The target was D-ribose pyranase from Actinomycetes.

Target sequence: MRRHGILNSELARLINRLGHTDTWAVADCGLPIPASVPVVDLAVVFGVPRFAEVVDAVLAEVVVESGTIADSTPAVVREMLIDVPLVETPHDELKALLSGCSFVIRTGETTPYANVIFRSGVPF

Starting minibinder sequence: GASAELREELQAVVEQIEELMSEEEQAEFYEEVAKEVEAAVNSAAYSAETEAAKNVAYKLMGMRQGYSLEDYLDDMTDREAELMIEALKEKLAQ

Folding the sequences together gives this model.
């Protein structure tokens, strides 16, 4: 099953456990994340991996219904999500939504507000 | 979360930084401290101390990104608070 997909085994495991409407996130390196939320830390050094690289990899494997982003999200980040229906919210509300996420993927991204909370869809 | 005493000490150090520096200078300061903490982690053997220092490096970079200290306090351990205080004070002394 994993021959052409996600090589990180913890990430692959968490993705495979996602149910319809579960939420999960891809985050910049500094996003405050509640201690109760599992974190898949992919950061190698500051700046690596980039947000776009991680998003592209996970969206190749997972069907999402929508993504929630902060209304302060930079245009360059929004462009990385062009094929995802987006809902915008104040950043404080985005941070509050993290507590309900199945997991958060931390990237090395240092661009401010490079975060998205995805809602899982069904592949059919 | 960190003890009340550690929270107060950390808040006092951050307030000192805010009094001494413009927002641009603060961003550069936090970035420099974050990178110094991360470099120290990469040179050390893996341990519980290494994990705490890594988490401090993320929080310092988060402060450079514009996240507030208050966003971290409820989820910060005592050891993370101690390390952050130590790193900030050491840099301020330079």
């Amino acid at each position: 099953m994993r021959r052409h997909g996600i090589l990180n085994s913890e990430l692959a495991r968490l993705i495979n456990r996602l149910g319809h409407t579960d939420t999960w996130a891809v985050a910049d390196c500094g996003l405050p994340i509640p201690a109760s939320v599992p974190v898949v830390d992919l950061a190698v050094v500051f700046g690596v991996p980039r947000f776009a690289e991680v998003v592209d990899a996970v969206l190749a494997e997972v069907v999402v219904e929508s993504g929630t982003i902060a209304d302060s999200t930079p245009a360059v980040v929004r462009e990385m999500l062009i094929d995802v229906p987006l809902v915008e919210t104040p950043h404080d509300e985005l941070k509050a939504l993290l507590s309900g996420c199945s997991f958060v993927i931390r990237t090395g991204e240092t661009t401010p507000y490079a975060n998205v909370i995805f809602r899982s869809g069904v592949p059919f | 979360g960190a003890s009340a005493e550690l929270r107060e000490e950390l808040q006092a150090v951050v307030e000192q930084i805010e009094e001494l520096m413009s927002e641009e200078e603060q961003a550069e300061f936090y970035e420099e401290v974050a990178k110094e903490v991360e470099a120290a982690v990469n040179s050390a053997a893996y341990s519980a101390e290494t994990e705490a220092a890594k988490n401090v490096a993320y929080k310092l970079m988060g402060m450079r990104q514009g996240y507030s200290l208050e966003d971290y306090l409820d989820d910060m351990t005592d050891r993370e608070a101690e390390l952050m205080i130590e790193a900030l004070k050491e840099k301020l002394a330079q």

All structures and binding effects described here came from prediction rather than measurement.

Binding was first evaluated for the binder substitutions p.Ala57Tyr and p.Gly62Asn, which together were predicted to hurt it severely. In helix 3, Ala57 had rested against target Phe46, and Gly62 had just grazed target Gly30. The variant could not be placed reliably on the target, possibly because one or both larger side chains lacked room. The starting design remained the parent, the best design so far.

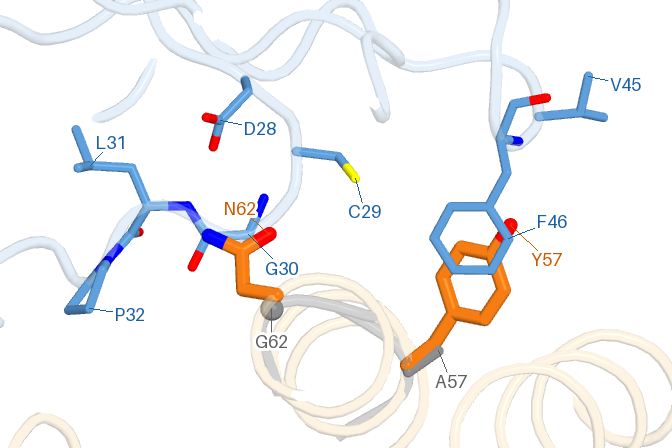
Substitutions p.Ala57Tyr and p.Gly62Asn overlaid on the parent's pose near target Gly30 and Phe46, with old side chains gray, new ones orange and target residues blue. In every panel, a dashed line is a polar contact in that particular model; only those that persist from model to model count as bonds in the text.

With p.Glu38Gln and p.Gln65Phe, the design ranked above the parent in predicted binding. Residue 38, in helix 2, lost its charge but stayed against target Phe46. In helix 3, Phe65 gave up the glutamine's hydrogen bonds to target Asp28 and the Gly30 backbone, kept its contacts with Thr110 and Pro112, and added packing against Asp28 and Cys29. The broad ring may have suited this loop surface better, although neither substitution was isolated. Both were carried forward.

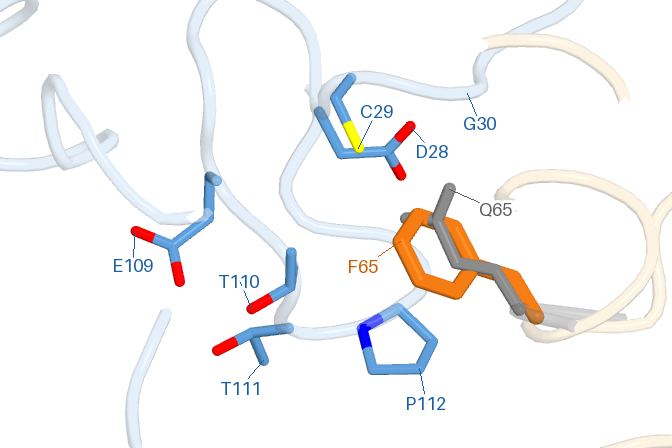
Substitution p.Gln65Phe beside target Asp28, Cys29, Thr110 and Pro112.

When p.Tyr67Ile and p.Asp75Ser were made, binding was expected to be far poorer. Tyr67, in a binder loop, had hydrogen-bonded to target Asp28 and Asn115 while nestling against Gly30, Leu31, Pro32, His91 and Tyr113. Asp75, in helix 4, had touched target Ala35. No dependable binding mode emerged, plausibly because isoleucine offers neither ring nor hydroxyl, and the pair was discarded.

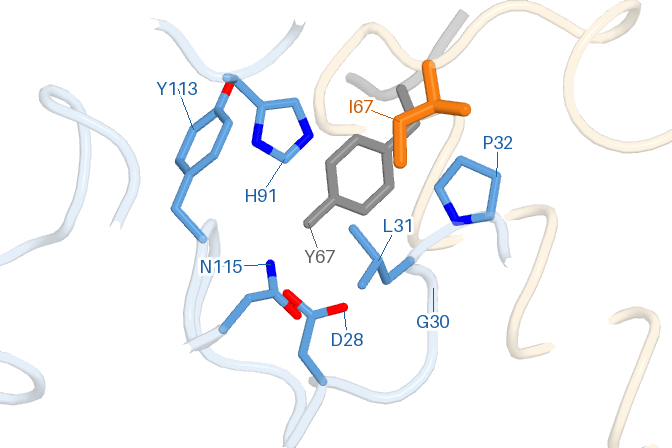
Substitution p.Tyr67Ile among target Asp28, Pro32, His91, Tyr113 and Asn115.

The next step introduced p.Gln38Thr and p.Met61Leu; relative to the parent, predicted binding deteriorated sharply. Both original residues had contacted target Phe46, and Met61, in helix 3, had also reached target Cys29. Shorter, branched side chains may have fitted poorly, but the modelled complex was too uncertain to show this. The parent was retained.

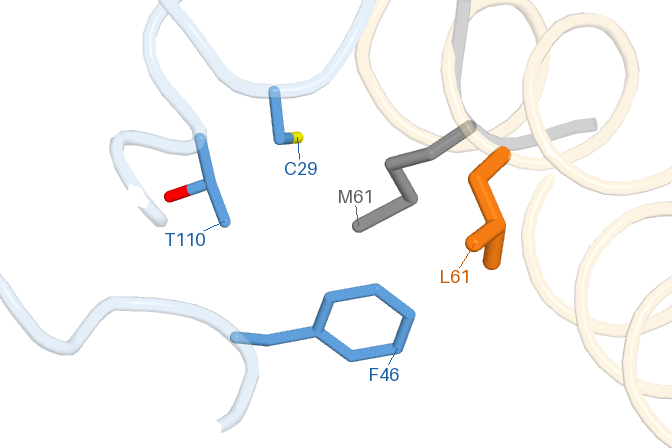
Substitution p.Met61Leu near target Cys29, Phe46 and Thr110.

Binding was evaluated for p.Tyr67Phe with p.Asp75Glu, a pairing computed to weaken it greatly. Phe67 preserved most of the ring packing but lost the hydrogen bonds to target Asp28 and Asn115, while Glu75 still met target Ala35. Elsewhere, binder Phe65 gained contact with target Gly30, and binder Asp71 stopped packing against target Lys95. The missing hydroxyl was a likely cause, though Glu75 may have contributed. Neither substitution was kept.

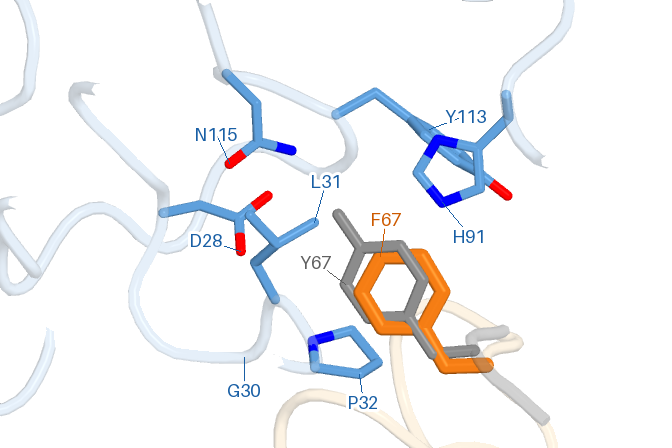
Substitution p.Tyr67Phe with target Asp28, His91, Tyr113 and Asn115.

With p.Lys35Tyr alone, the design was predicted to outrank the parent as a binder. This helix 2 position lay against target Phe46 both before and after. An aromatic ring probably made a better partner for the phenyl group than a flexible, charged lysine did. The variant became the parent.

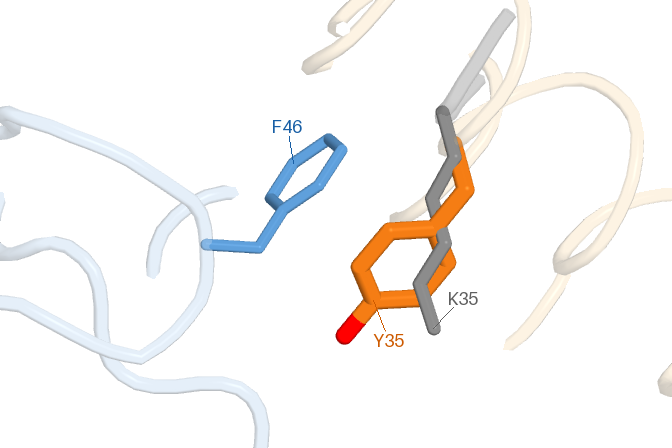
Substitution p.Lys35Tyr next to target Phe46.

Once p.Glu19Ser and p.Asn42Leu were introduced, much poorer binding was predicted. Residue 19, in helix 1, had no persistent target contact in either form, and residue 42, in helix 2, gained only a glancing one with target Val45. These contacts did not explain the loss, and the pair was dropped.

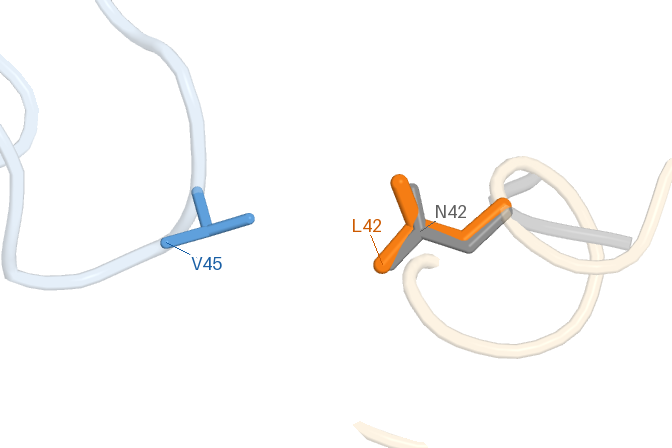
Substitution p.Asn42Leu near target Val45.

The following step combined p.Gln11Arg and p.Asp74Glu; relative to the parent, computed binding persisted essentially unchanged. Neither position, in helices 1 and 4 respectively, engaged the target steadily before or after, consistent with the neutral result. The parent stayed in place.

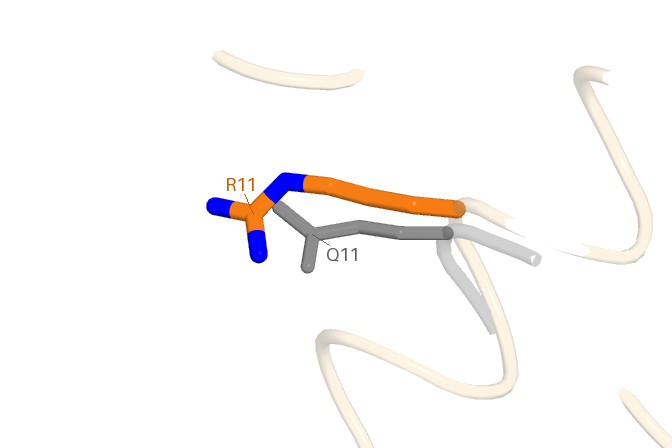
Substitution p.Gln11Arg, with no target residue close enough to draw.

Binding was assessed for p.Gln38Glu, p.Phe65Gln and p.Asp75Glu, which were predicted to hurt it badly. Glu38 kept its packing and backbone hydrogen bond with target Phe46 but lost Val45. Gln65 traded packing against target Asp28 and Cys29 for hydrogen bonds to the Gly30 and Thr110 backbones, and binder Met61 gained contact with Thr110. Whereas Asp75 had lain against target Pro34 and Ala35 and bonded to the latter's backbone, Glu75 only brushed Pro32 and Ile33. The new contacts apparently could not offset these losses, and all three substitutions were rejected.

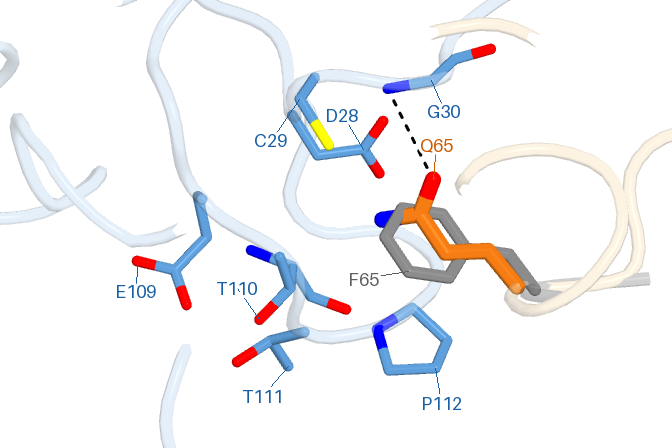
Substitution p.Phe65Gln beside target Asp28, Cys29, Gly30, Thr110 and Pro112.

With p.Tyr67His and p.Asp71Tyr, the design fell far below the parent in modelled binding. Asp71, in helix 4, had contacted target Pro32 and formed a salt bridge with Lys95. Tyrosine could not supply that charge, and histidine was probably too short to reproduce the Tyr67 hydrogen bonds. The variant had no trustworthy placement and was set aside.

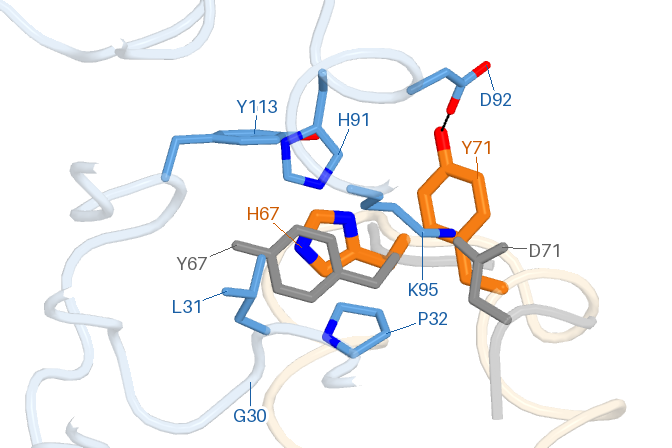
Substitutions p.Tyr67His and p.Asp71Tyr near target Pro32, His91, Lys95 and Tyr113.

When p.Phe65Leu, p.Gly66Ala and p.Tyr67Lys were made together, binding was expected to be much weaker. They removed two rings that had lain against the target and added a methyl group at loop residue Gly66, which had skimmed target Tyr113. Lost aromatic packing and hydrogen bonds were plausible causes, but the new contacts could not be established. None was retained.

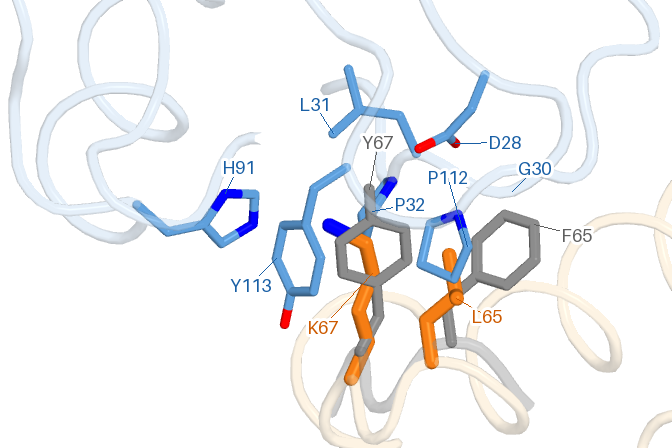
Substitutions p.Tyr67Lys and p.Phe65Leu overlaid on the parent's pose near target Asp28, Pro112 and Tyr113.

Another step paired p.Phe65Leu with p.Tyr67Arg; against the parent, predicted binding deteriorated steeply. Again no reliable complex emerged, so keeping binder Gly66 was not enough. Arginine can in principle pair with target Asp28, but it may have been a poor match for a site that had held a phenol ring. Its effect was inseparable from that of Leu65, and the parent stood.

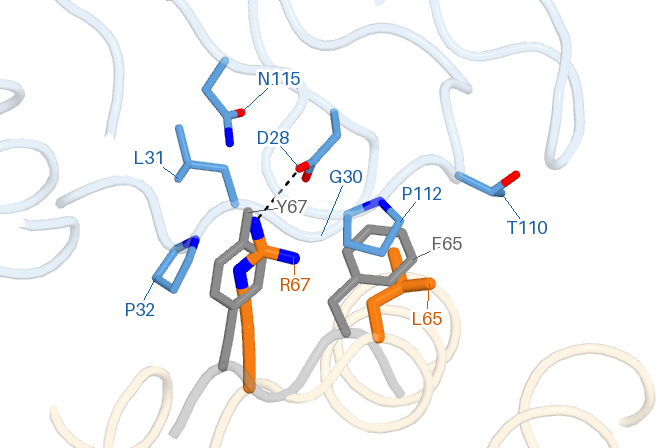
Substitutions p.Tyr67Arg and p.Phe65Leu near target Asp28, Thr110, Pro112 and Asn115.

Binding was evaluated for p.Met61Leu and p.Asp71Glu, which were computed to impair it heavily. Although hydrophobicity and charge were conserved, the binder's position became uncertain. Side-chain shape may therefore have mattered where Met61 met target Cys29 and Phe46, or length where Asp71 met target Pro32 and Lys95. Leu61 had now featured in two large losses, though never alone. Both substitutions were discarded.

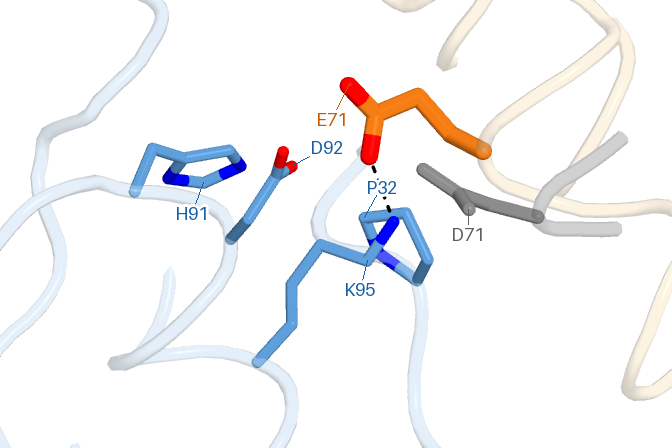
Substitution p.Asp71Glu near target Pro32, His91, Asp92 and Lys95.

With p.Tyr46Pro and p.Asp74Glu, the design rose above the parent in predicted binding. Neither binder residue held a steady target contact before or after, although Tyr58 in helix 3 gained packing against target Cys29. Since Glu74 had appeared in a neutral pair, stiffening of the binder loop by Pro46 was a possible but unproven explanation. Both were carried forward.

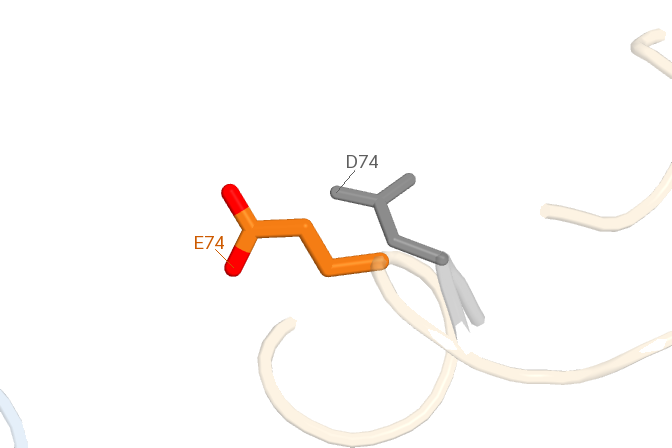
Substitution p.Asp74Glu, with no target residue near enough to be shown.

When p.Arg7Gln and p.Ser68Asp were made, binding was expected to be comparable to the parent's. Residue 7, in helix 1, stayed out of the interface. Loop residue 68 gained only a marginal contact with target Lys95, perhaps too fleeting for the opposite charges to help. The pair was not adopted.

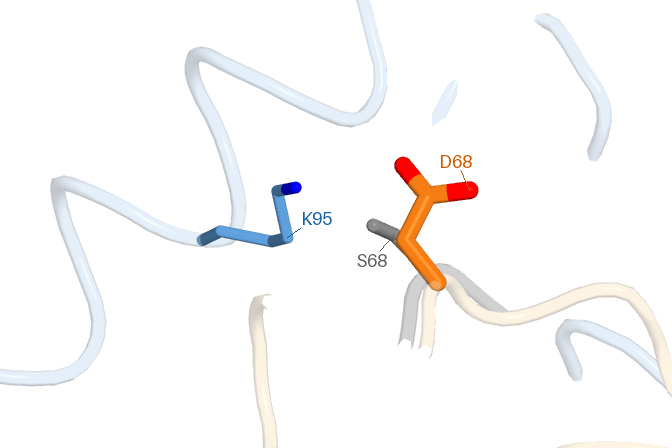
Substitution p.Ser68Asp near target Lys95.

The next step brought p.Val13Leu and p.Asp75Gly; relative to the parent, modelled binding remained about the same. Residue 13, in helix 1, had no lasting target contact either way. Gly75 lost the aspartate's packing and hydrogen bond at target Pro34 and Ala35, merely grazing the latter, and binder Tyr58 lost target Cys29. The Asp75 contacts thus seemed dispensable, unless Leu13 compensated. The parent was kept.

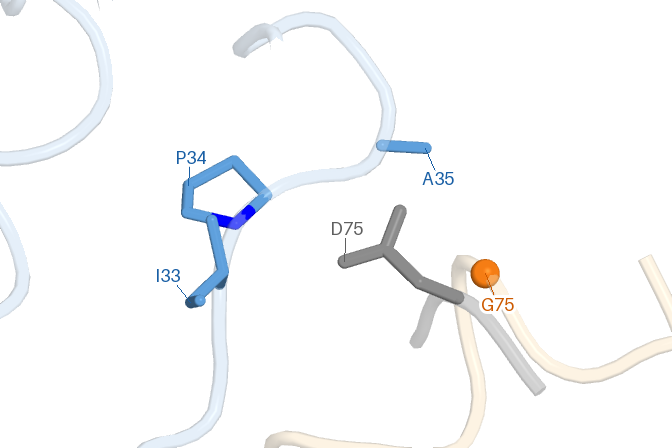
Substitution p.Asp75Gly beside target Ile33, Pro34 and Ala35.

Binding was evaluated for p.Val33Ser, p.Asn42Leu and p.Lys59Met, which together were predicted to help it. Leu42 settled against target Val45, a hydrophobic partner that asparagine had scarcely reached, and binder Asp71 gained a backbone hydrogen bond with target Lys95. Binder residues 33 and 59, in helices 2 and 3, remained without steady target contacts. Leu42 had earlier accompanied a large loss alongside p.Glu19Ser, so the companion substitutions apparently mattered. All three were kept.

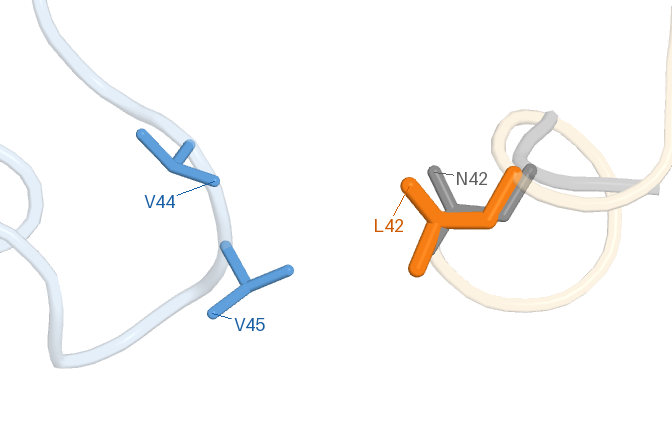
Substitution p.Asn42Leu beside target Val44 and Val45.

This variant was the best overall and was predicted to bind far better than the starting design. It carried p.Val33Ser, p.Lys35Tyr, p.Glu38Gln, p.Asn42Leu, p.Tyr46Pro, p.Lys59Met, p.Gln65Phe and p.Asp74Glu.

Final sequence: GASAELREELQAVVEQIEELMSEEEQAEFYEESAYEVQAAVLSAAPSAETEAAKNVAYMLMGMRFGYSLEDYLEDMTDREAELMIEALKEKLAQ

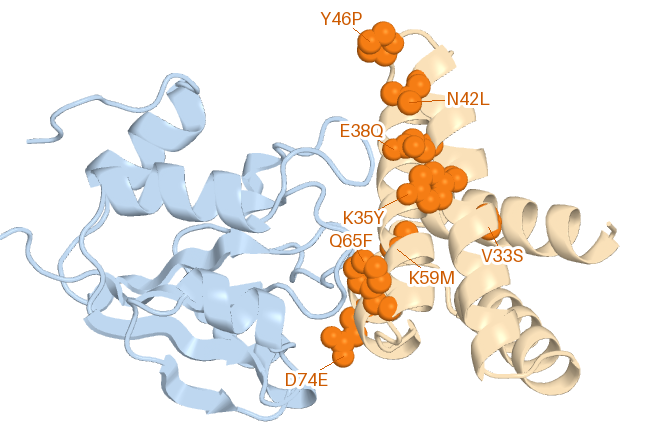
The final complex, with the target pale blue, the binder pale orange and side chains differing from the start as orange spheres.

Overall, the predictions favored surrounding target Val45 and Phe46 with uncharged side chains: alanines at binder positions 34 and 57, an aromatic ring at 35, glutamine at 38, methionine at 61 and, in a suitable background, leucine at 42. Only Tyr35 had its benefit shown in isolation. Around target Asp28, they favored phenylalanine at 65 and tyrosine at 67, whose ring packed broadly while it hydrogen-bonded to Asp28 and Asn115. Acidic residues in helix 4 complemented target Lys95, with Asp71 against it and Glu74 and Asp75 forming salt bridges in the final model, although the latter two appeared less important. Binder Lys54 and Tyr58 engaged target Asp41, and Tyr72 bonded to the target Gly30 backbone, but these were never varied.

The predictions disfavored every variant that replaced Tyr67, even with phenylalanine, as well as those that altered Met61 or Asp71 or enlarged Ala57 and Gly62, though all were tested in combination. They favored preserving that closely fitted core while adding aromatic or hydrophobic packing around it.